Reading an antibody interface against enzyme IIA, one mutation at a time

The target is the glucose-specific phosphotransferase enzyme IIA component from Priestia: MVSFYALPHAKEIYAPIEGVIDSIFPTKHAFTMKTDSGISILVHIGTDTVQLEGIPFELSANEGDHVKSGDLLGTADFEYIKDKGKGIEVYVVFPELDDSKELTLTKRDRVSSQDIIGTI

The starting design is an antibody Fv: VH: QVQLVQSGAEVKKPGASVKVSCKASGYSFIVNFINWMRQAPGQGLEWMGWILIIDSSITYADKFQGRVTFTLDTSISTAYMELSRLRSDDTAVYYCARLSMMRSGPFGLDIWGQGTLVTVSS VL: DVVMTQSPLSLPVTLGQPASISCRSSQSLVNNKGRSLLHWYLQKPGQSPQLLIYEASNRFSGVPDRFSGSGSGTDFTLKISRVEAEDVGVYYCMQNLYLRHTFGQGTKLEIK

A model of the two together, with the target as the first chain:
């Protein structure tokens, strides 16, 4: 299983890679994508943020949307998240991949911290 | 496939604690909630709480707050439920079940453990 | 916490006849995408519960088409068009829209 995290410096959440928005959790702290090559991705905004019941999150993207890397998906109020004592790390998880497969990903399937949270 | 295998039946005295394990088979453990339920003899299902594996976030049902603890050992894909200060009315079958964060499955509890009978008797 | 109320609690049915089970929630179960996060489970005698219907109306993999779910918001129904012997057990509705999940009381279906 391959994962990254990034620390945000802006509220905007951008698509880390091109693909289809698969599901958005009811609390909006997490969503999934499937790349055009069929790779599954989980984006998880913060730590323990499911407990905030969606308050800091506004997602403009919808399930089924096709998005390009860098498209704006929504915002997270990271000041609110910090004020509630929660972590602000943004995790990108590839649950179908192990560490050995990192070298075989196509260029468009790679994820950068800038693509997830804007510029760091 | 994800399968959930629970630890074996336990007999406990009032005042003791019990710790039930729930081992997942499969490479997607981290992208799940593990829910814990119990079912007293002849009774319905009772939700005890969940743990979100990716960040260890937990919600306990109010009834069990202060007596139940959920923990994880992700190195062996295992979730644990510990219930303390046991009483005779804690006698039940305890279940774990998963809720997947991945859209390829339903937003329901699609995989259940086989259940663990805990008997509390003096 | 959201209260889930099932009716009836006991359901004797003649083989081959239809059955209907109601579930009512104390709060709306509709998420921001218009989906109702209400699920149905069957616990056959001596077994763990198994998922039948998810999100009010979607049959889980392997569930026969004689099972159907309907409803939205607060009122939900599980129907079995023709009851078979293998359908015996306790049926539960369950919501997971809110952080604290809740089950209905269960409906025991028996062949009479």

With each chain numbered sequentially, here is how it sits. CDR-H2 covers target H44 and the stretch from T47 to Q51, where it makes several hydrogen bonds. VH F33, M101 and F107 gather around target F25, and VH V31 rests against target L42 and P95. CDR-L1 meets target P26, N62 and E63, while CDR-L3 lies against target V50, Q51 and E53.

All structures and binding effects here come from prediction, not from laboratory measurement. Each step is compared with the baseline, meaning the best design so far.

1. Bottom line on VH M101->D: much poorer predicted binding. This CDR-H3 methionine lies against target F25 and L42, and the variant cannot be placed reliably, so its contacts are unknown. Plausibly aspartate is too short to take over that packing and holds its charge awkwardly near nonpolar surface. The baseline stays.

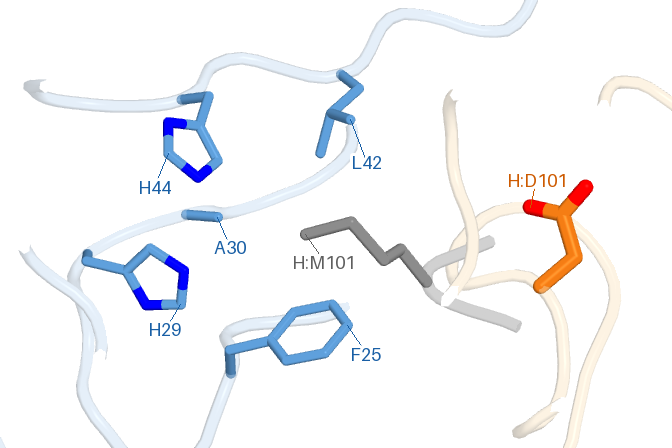
VH M101->D laid onto the earlier pose near target F25, H29, L42 and H44, with the old side chain gray, the new one orange and target residues blue. Only one of the repeated predictions is pictured each time, with dashes for its possible hydrogen bonds; the text follows the consensus of the predictions, so the two can differ.

2. The computed binding call for VL L37->F is a gain. Both side chains at this CDR-L1 position rest on target P26. Aromatic faces stack well against proline rings, so the likely explanation is a better fit to the same partner. VL F37 joins the baseline.

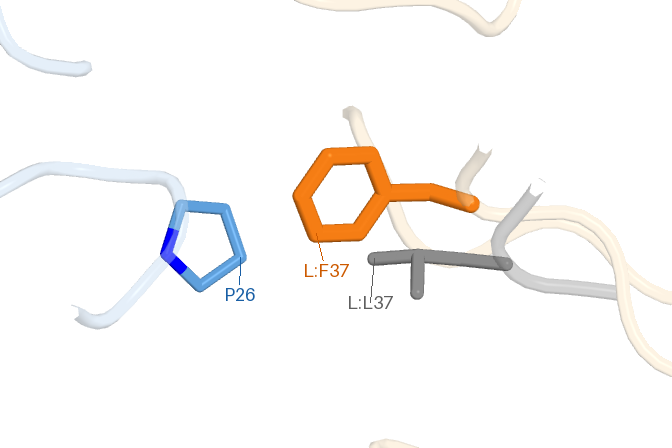
VL L37->F beside target P26.

3. The VH S56->D form is predicted to grip the target about as tightly. Although it sits among contacting CDR-H2 residues, neither serine nor aspartate engages the target consistently, so the added charge presumably has little to act on. Serine stays.

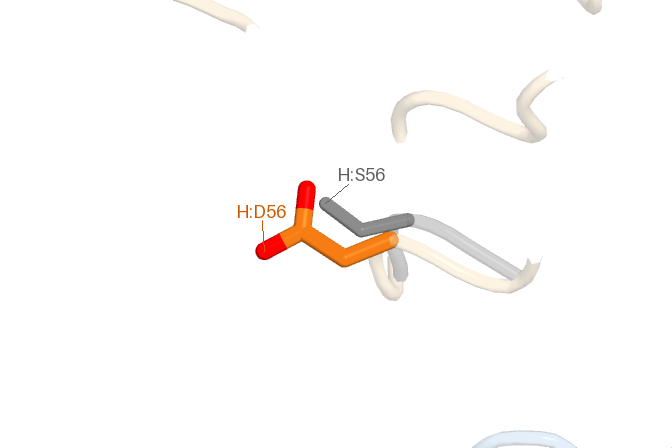
VH S56->D, with no target residue near enough to draw.

4. Should VH S100->W be made, recognition of the target is expected to deteriorate. The CDR-H3 serine only grazes target F25, and tryptophan finds no lasting contact, though the VH M101 backbone picks up a hydrogen bond to target S23. The bulky ring may be hard for the loop to accommodate. The mutation is dropped.

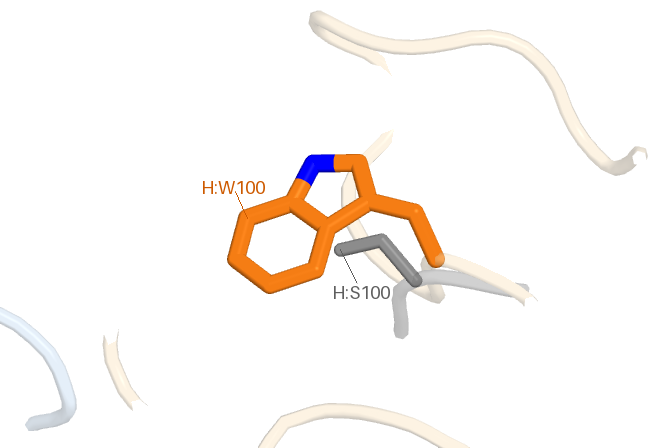
VH S100->W, with no target residue within drawing range.

5. Bottom line on VL N32->S: predicted binding is essentially unaffected. This CDR-L1 asparagine brushes target K28, while serine has no stable partner. So marginal a contact seems to cost little, and the baseline stands.

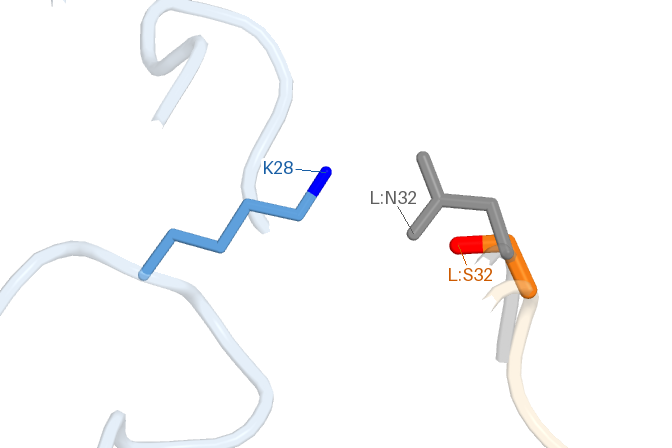
VL N32->S near target K28.

6. The modelled call for VH S57->Y is a large loss. In CDR-H2, serine tucks against target D48 and hydrogen bonds to both D48 and Q51. Tyrosine yields no trustworthy binding pose. It also has a hydroxyl, but the ring probably carries it too far out and crowds a snug polar site. Serine is retained.

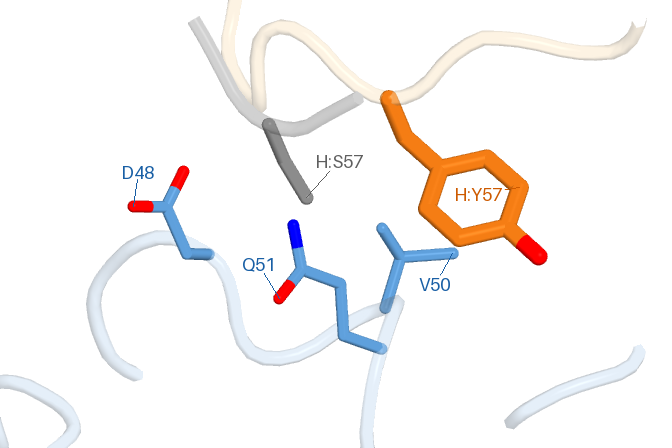
VH S57->Y with target D48, V50 and Q51.

7. The VH M102->A form is predicted to hold the target less tightly. Methionine reaches from CDR-H3 to target T32 and P95, whereas alanine only skims target D22 and S23. VH S57 also loses its bond to target Q51, VH M101 leaves target L42, and VH F107 leaves target F25. New packing of VH I30 on target P95 and VH I54 on target L42 does not compensate. The long side chain may help seat the whole interface, and it stays.

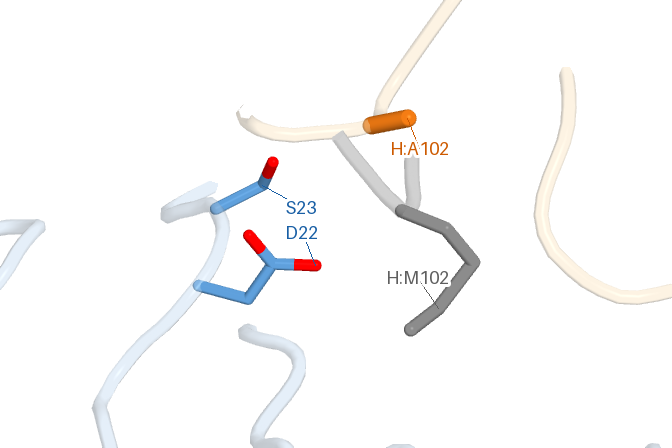
VH M102->A near target D22 and S23, with the old binder laid onto the new pose.

8. With VL R35->V, recognition is expected to continue much as before. The CDR-L1 arginine lies against target E63, forms a salt bridge with it and bonds to the backbone of target I24. Valine does none of this, though the VH M101 backbone gains a bond to target S23. That gain may offset the loss, or the salt bridge may be worth little in competition with water. The baseline is unchanged.

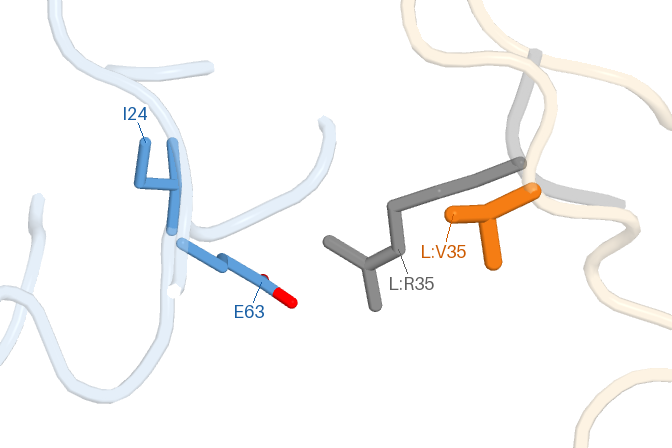
VL R35->V with target I24 and E63.

9. Bottom line on VL K33->L: about the same computed binding. This CDR-L1 position trades a hydrogen bond to target N62 for packing against target E63, apparently an even exchange. Lysine remains.

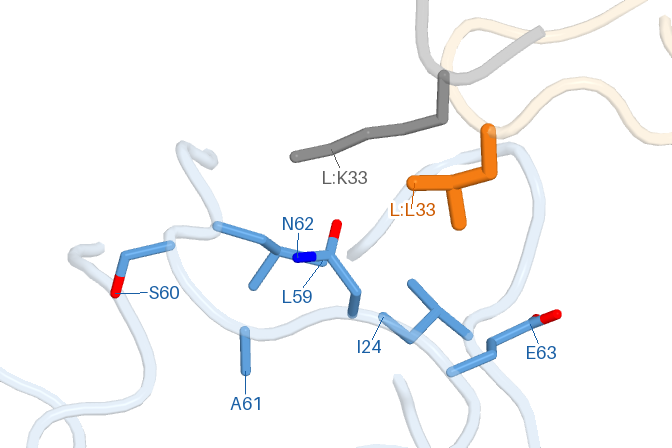
VL K33->L beside target I24 and the stretch from L59 to E63.

10. The predicted call for VH L52->E is a gain. The CDR-H2 leucine touches target V50, while glutamate hydrogen bonds to target H29 and H44 and rests against H44. A carboxylate suits histidines, which can donate hydrogen bonds and sometimes carry positive charge, so this pairing probably outweighs the lost nonpolar contact. VH W50 and VH L99 also settle onto target F25, and the VH M101 backbone bonds to target S23. VH E52 is carried forward alongside VL F37.

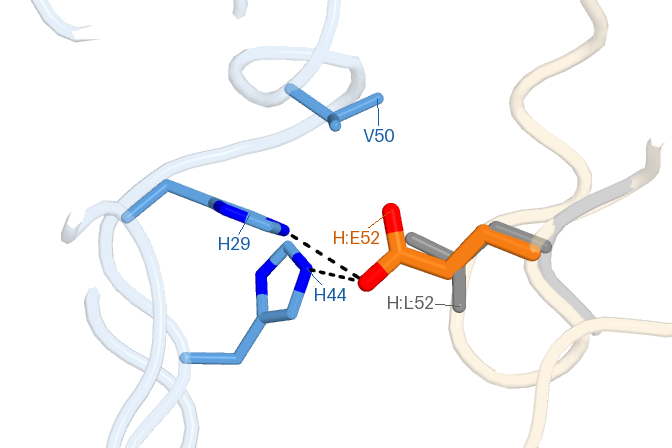
VH L52->E with target H29, H44 and V50.

11. The VL N32->D form grips about as tightly in the model. Asparagine has no consistent contact in this baseline. Aspartate makes a salt bridge with target K28, but VH M101 slips off target F25. The effects may cancel, or both may be small, and the mutation is not kept.

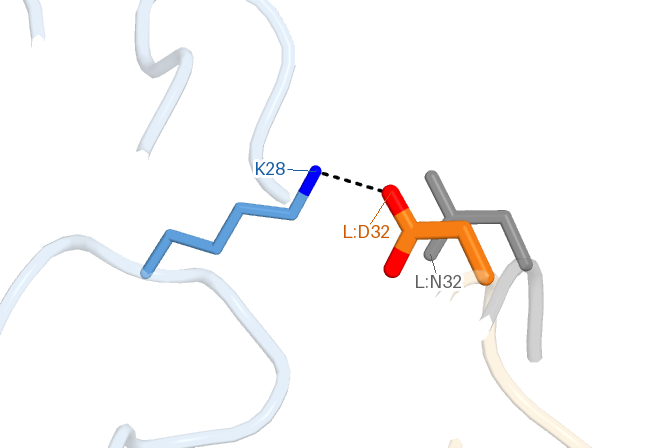
VL N32->D beside target K28.

12. Should VH M101->E be made, predicted recognition stays about level. Glutamate still lies against target F25, though the contact with target L42 and the backbone bond to target S23 go, as does the bond from VL K33 to target N62. Set against step 1, this suggests that reach matters more than neutrality here, with the caveat that the baselines differ. Methionine stays.

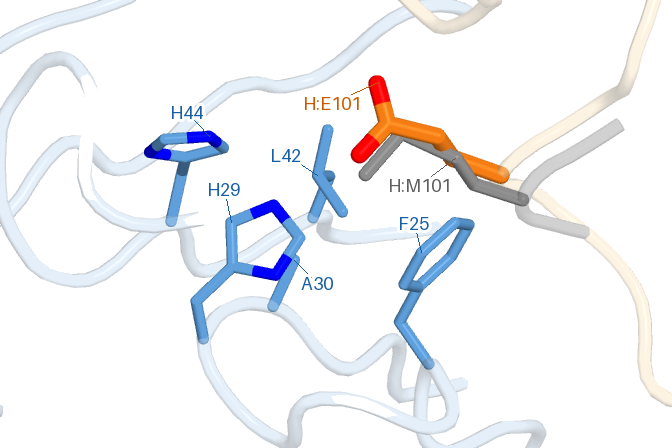
VH M101->E among target F25, H29, A30, L42 and H44.

13. Bottom line on VL K33->N: no real shift in modelled binding. The hydrogen bond to target N62 disappears with nothing in its place, which supports the idea that it is dispensable. The baseline holds.

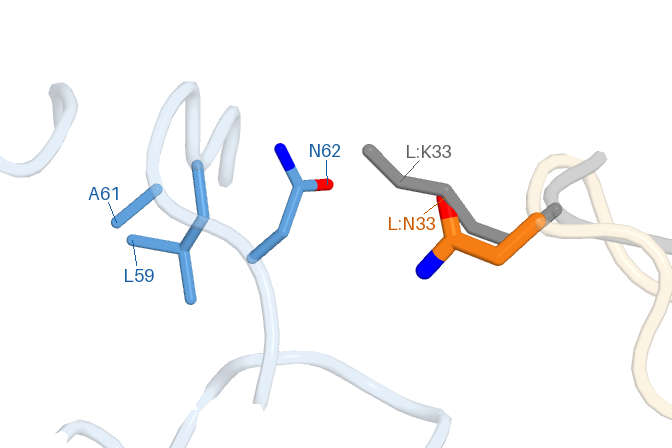
VL K33->N near target L59, A61 and N62.

14. The computed call for VH D55->R is a loss. The CDR-H2 aspartate bonds to the backbone of target D48. Arginine instead bonds to and lies against target T47 and Y91, while VH T59 loses its bond to target Q51. A short acceptor seems to suit this target loop better than a long, positive donor, even one that finds new partners. Aspartate is retained.

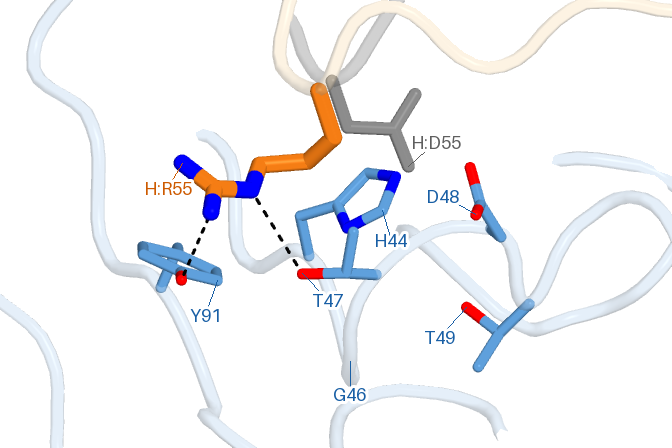
VH D55->R with target H44, T47, D48 and Y91.

15. The VH R103->Y form is expected to hold on about as firmly. In CDR-H3, arginine leans on target D22 and bonds to it through its own backbone, whereas tyrosine only brushes target D22 and S23. The contacts do not explain why this costs so little. Arginine stays.

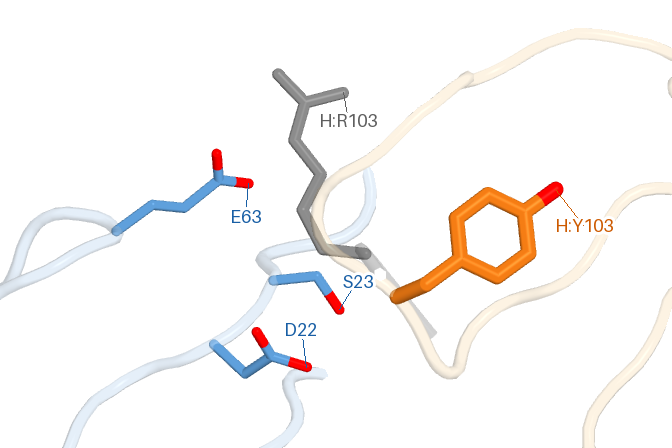
VH R103->Y near target D22, S23 and E63.

16. With VH T59->L, modelled recognition is roughly unaltered. The CDR-H2 threonine's hydrogen bond to target Q51 gives way to a light touch, and VH W50 comes off target F25. The bond may be redundant, since VH S57 and the VH I58 backbone also engage target Q51. Threonine remains.

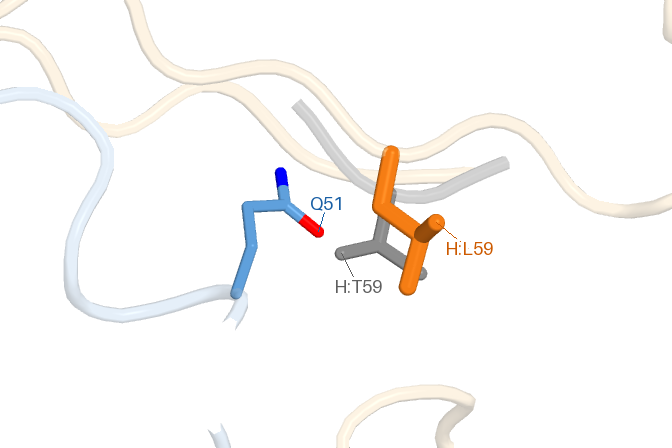
VH T59->L beside target Q51.

17. Bottom line on VH F107->E: predicted binding is about the same. The CDR-H3 phenylalanine sits against target F25 and P26, while glutamate just grazes P26. Other residues around target F25 may cover for the missing ring, but the contacts alone do not settle it. The mutation is not adopted.

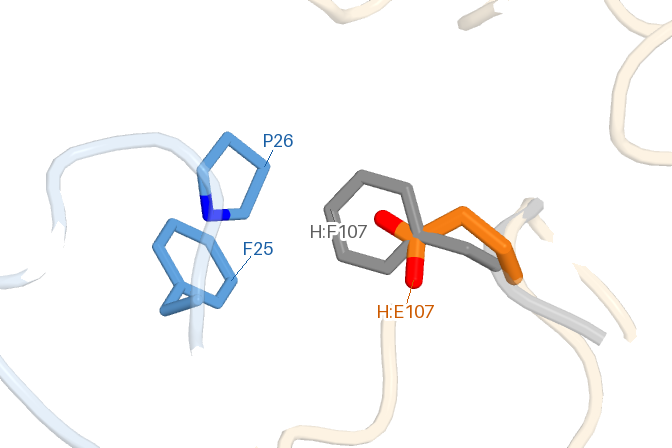
VH F107->E with target F25 and P26.

The best design overall carries VL L37->F and VH L52->E. Its interface is confidently modelled, and its predicted binding is far better than that of the start: VH: QVQLVQSGAEVKKPGASVKVSCKASGYSFIVNFINWMRQAPGQGLEWMGWIEIIDSSITYADKFQGRVTFTLDTSISTAYMELSRLRSDDTAVYYCARLSMMRSGPFGLDIWGQGTLVTVSS VL: DVVMTQSPLSLPVTLGQPASISCRSSQSLVNNKGRSFLHWYLQKPGQSPQLLIYEASNRFSGVPDRFSGSGSGTDFTLKISRVEAEDVGVYYCMQNLYLRHTFGQGTKLEIK

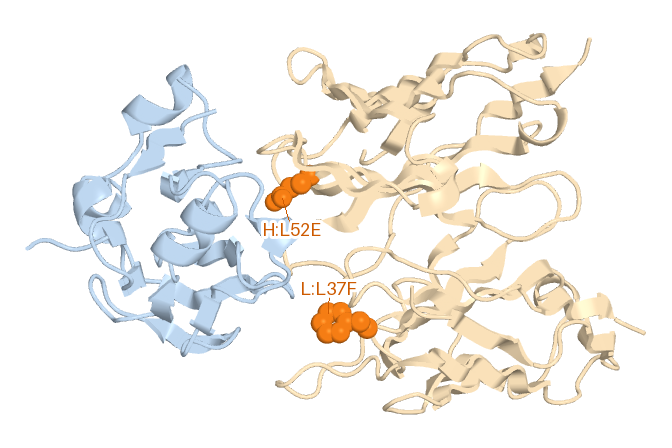
The final complex, with the target pale blue, the binder pale orange and the side chains from VL L37->F and VH L52->E as orange spheres.

So what does this target want? The predictions favor a carboxylate at VH 52 facing target H29 and H44, and an aromatic ring at VL 37 against target P26. Around target D48 and Q51 they favor compact hydrogen bonding side chains, namely aspartate at VH 55 and serine at VH 57. CDR-H3 appears to need reach: methionine at VH 102 toward target T32, and a side chain at VH 101 long enough to meet target F25, where glutamate also serves.

The changes they disfavor are bulky rings at VH 57 or VH 100, short side chains at VH 101 or VH 102, and charge reversal at VH 55. VL 32, 33 and 35 and VH 56, 59, 103 and 107 each tolerate the single mutations tried, so a visible contact is not enough to show that a residue carries predicted binding.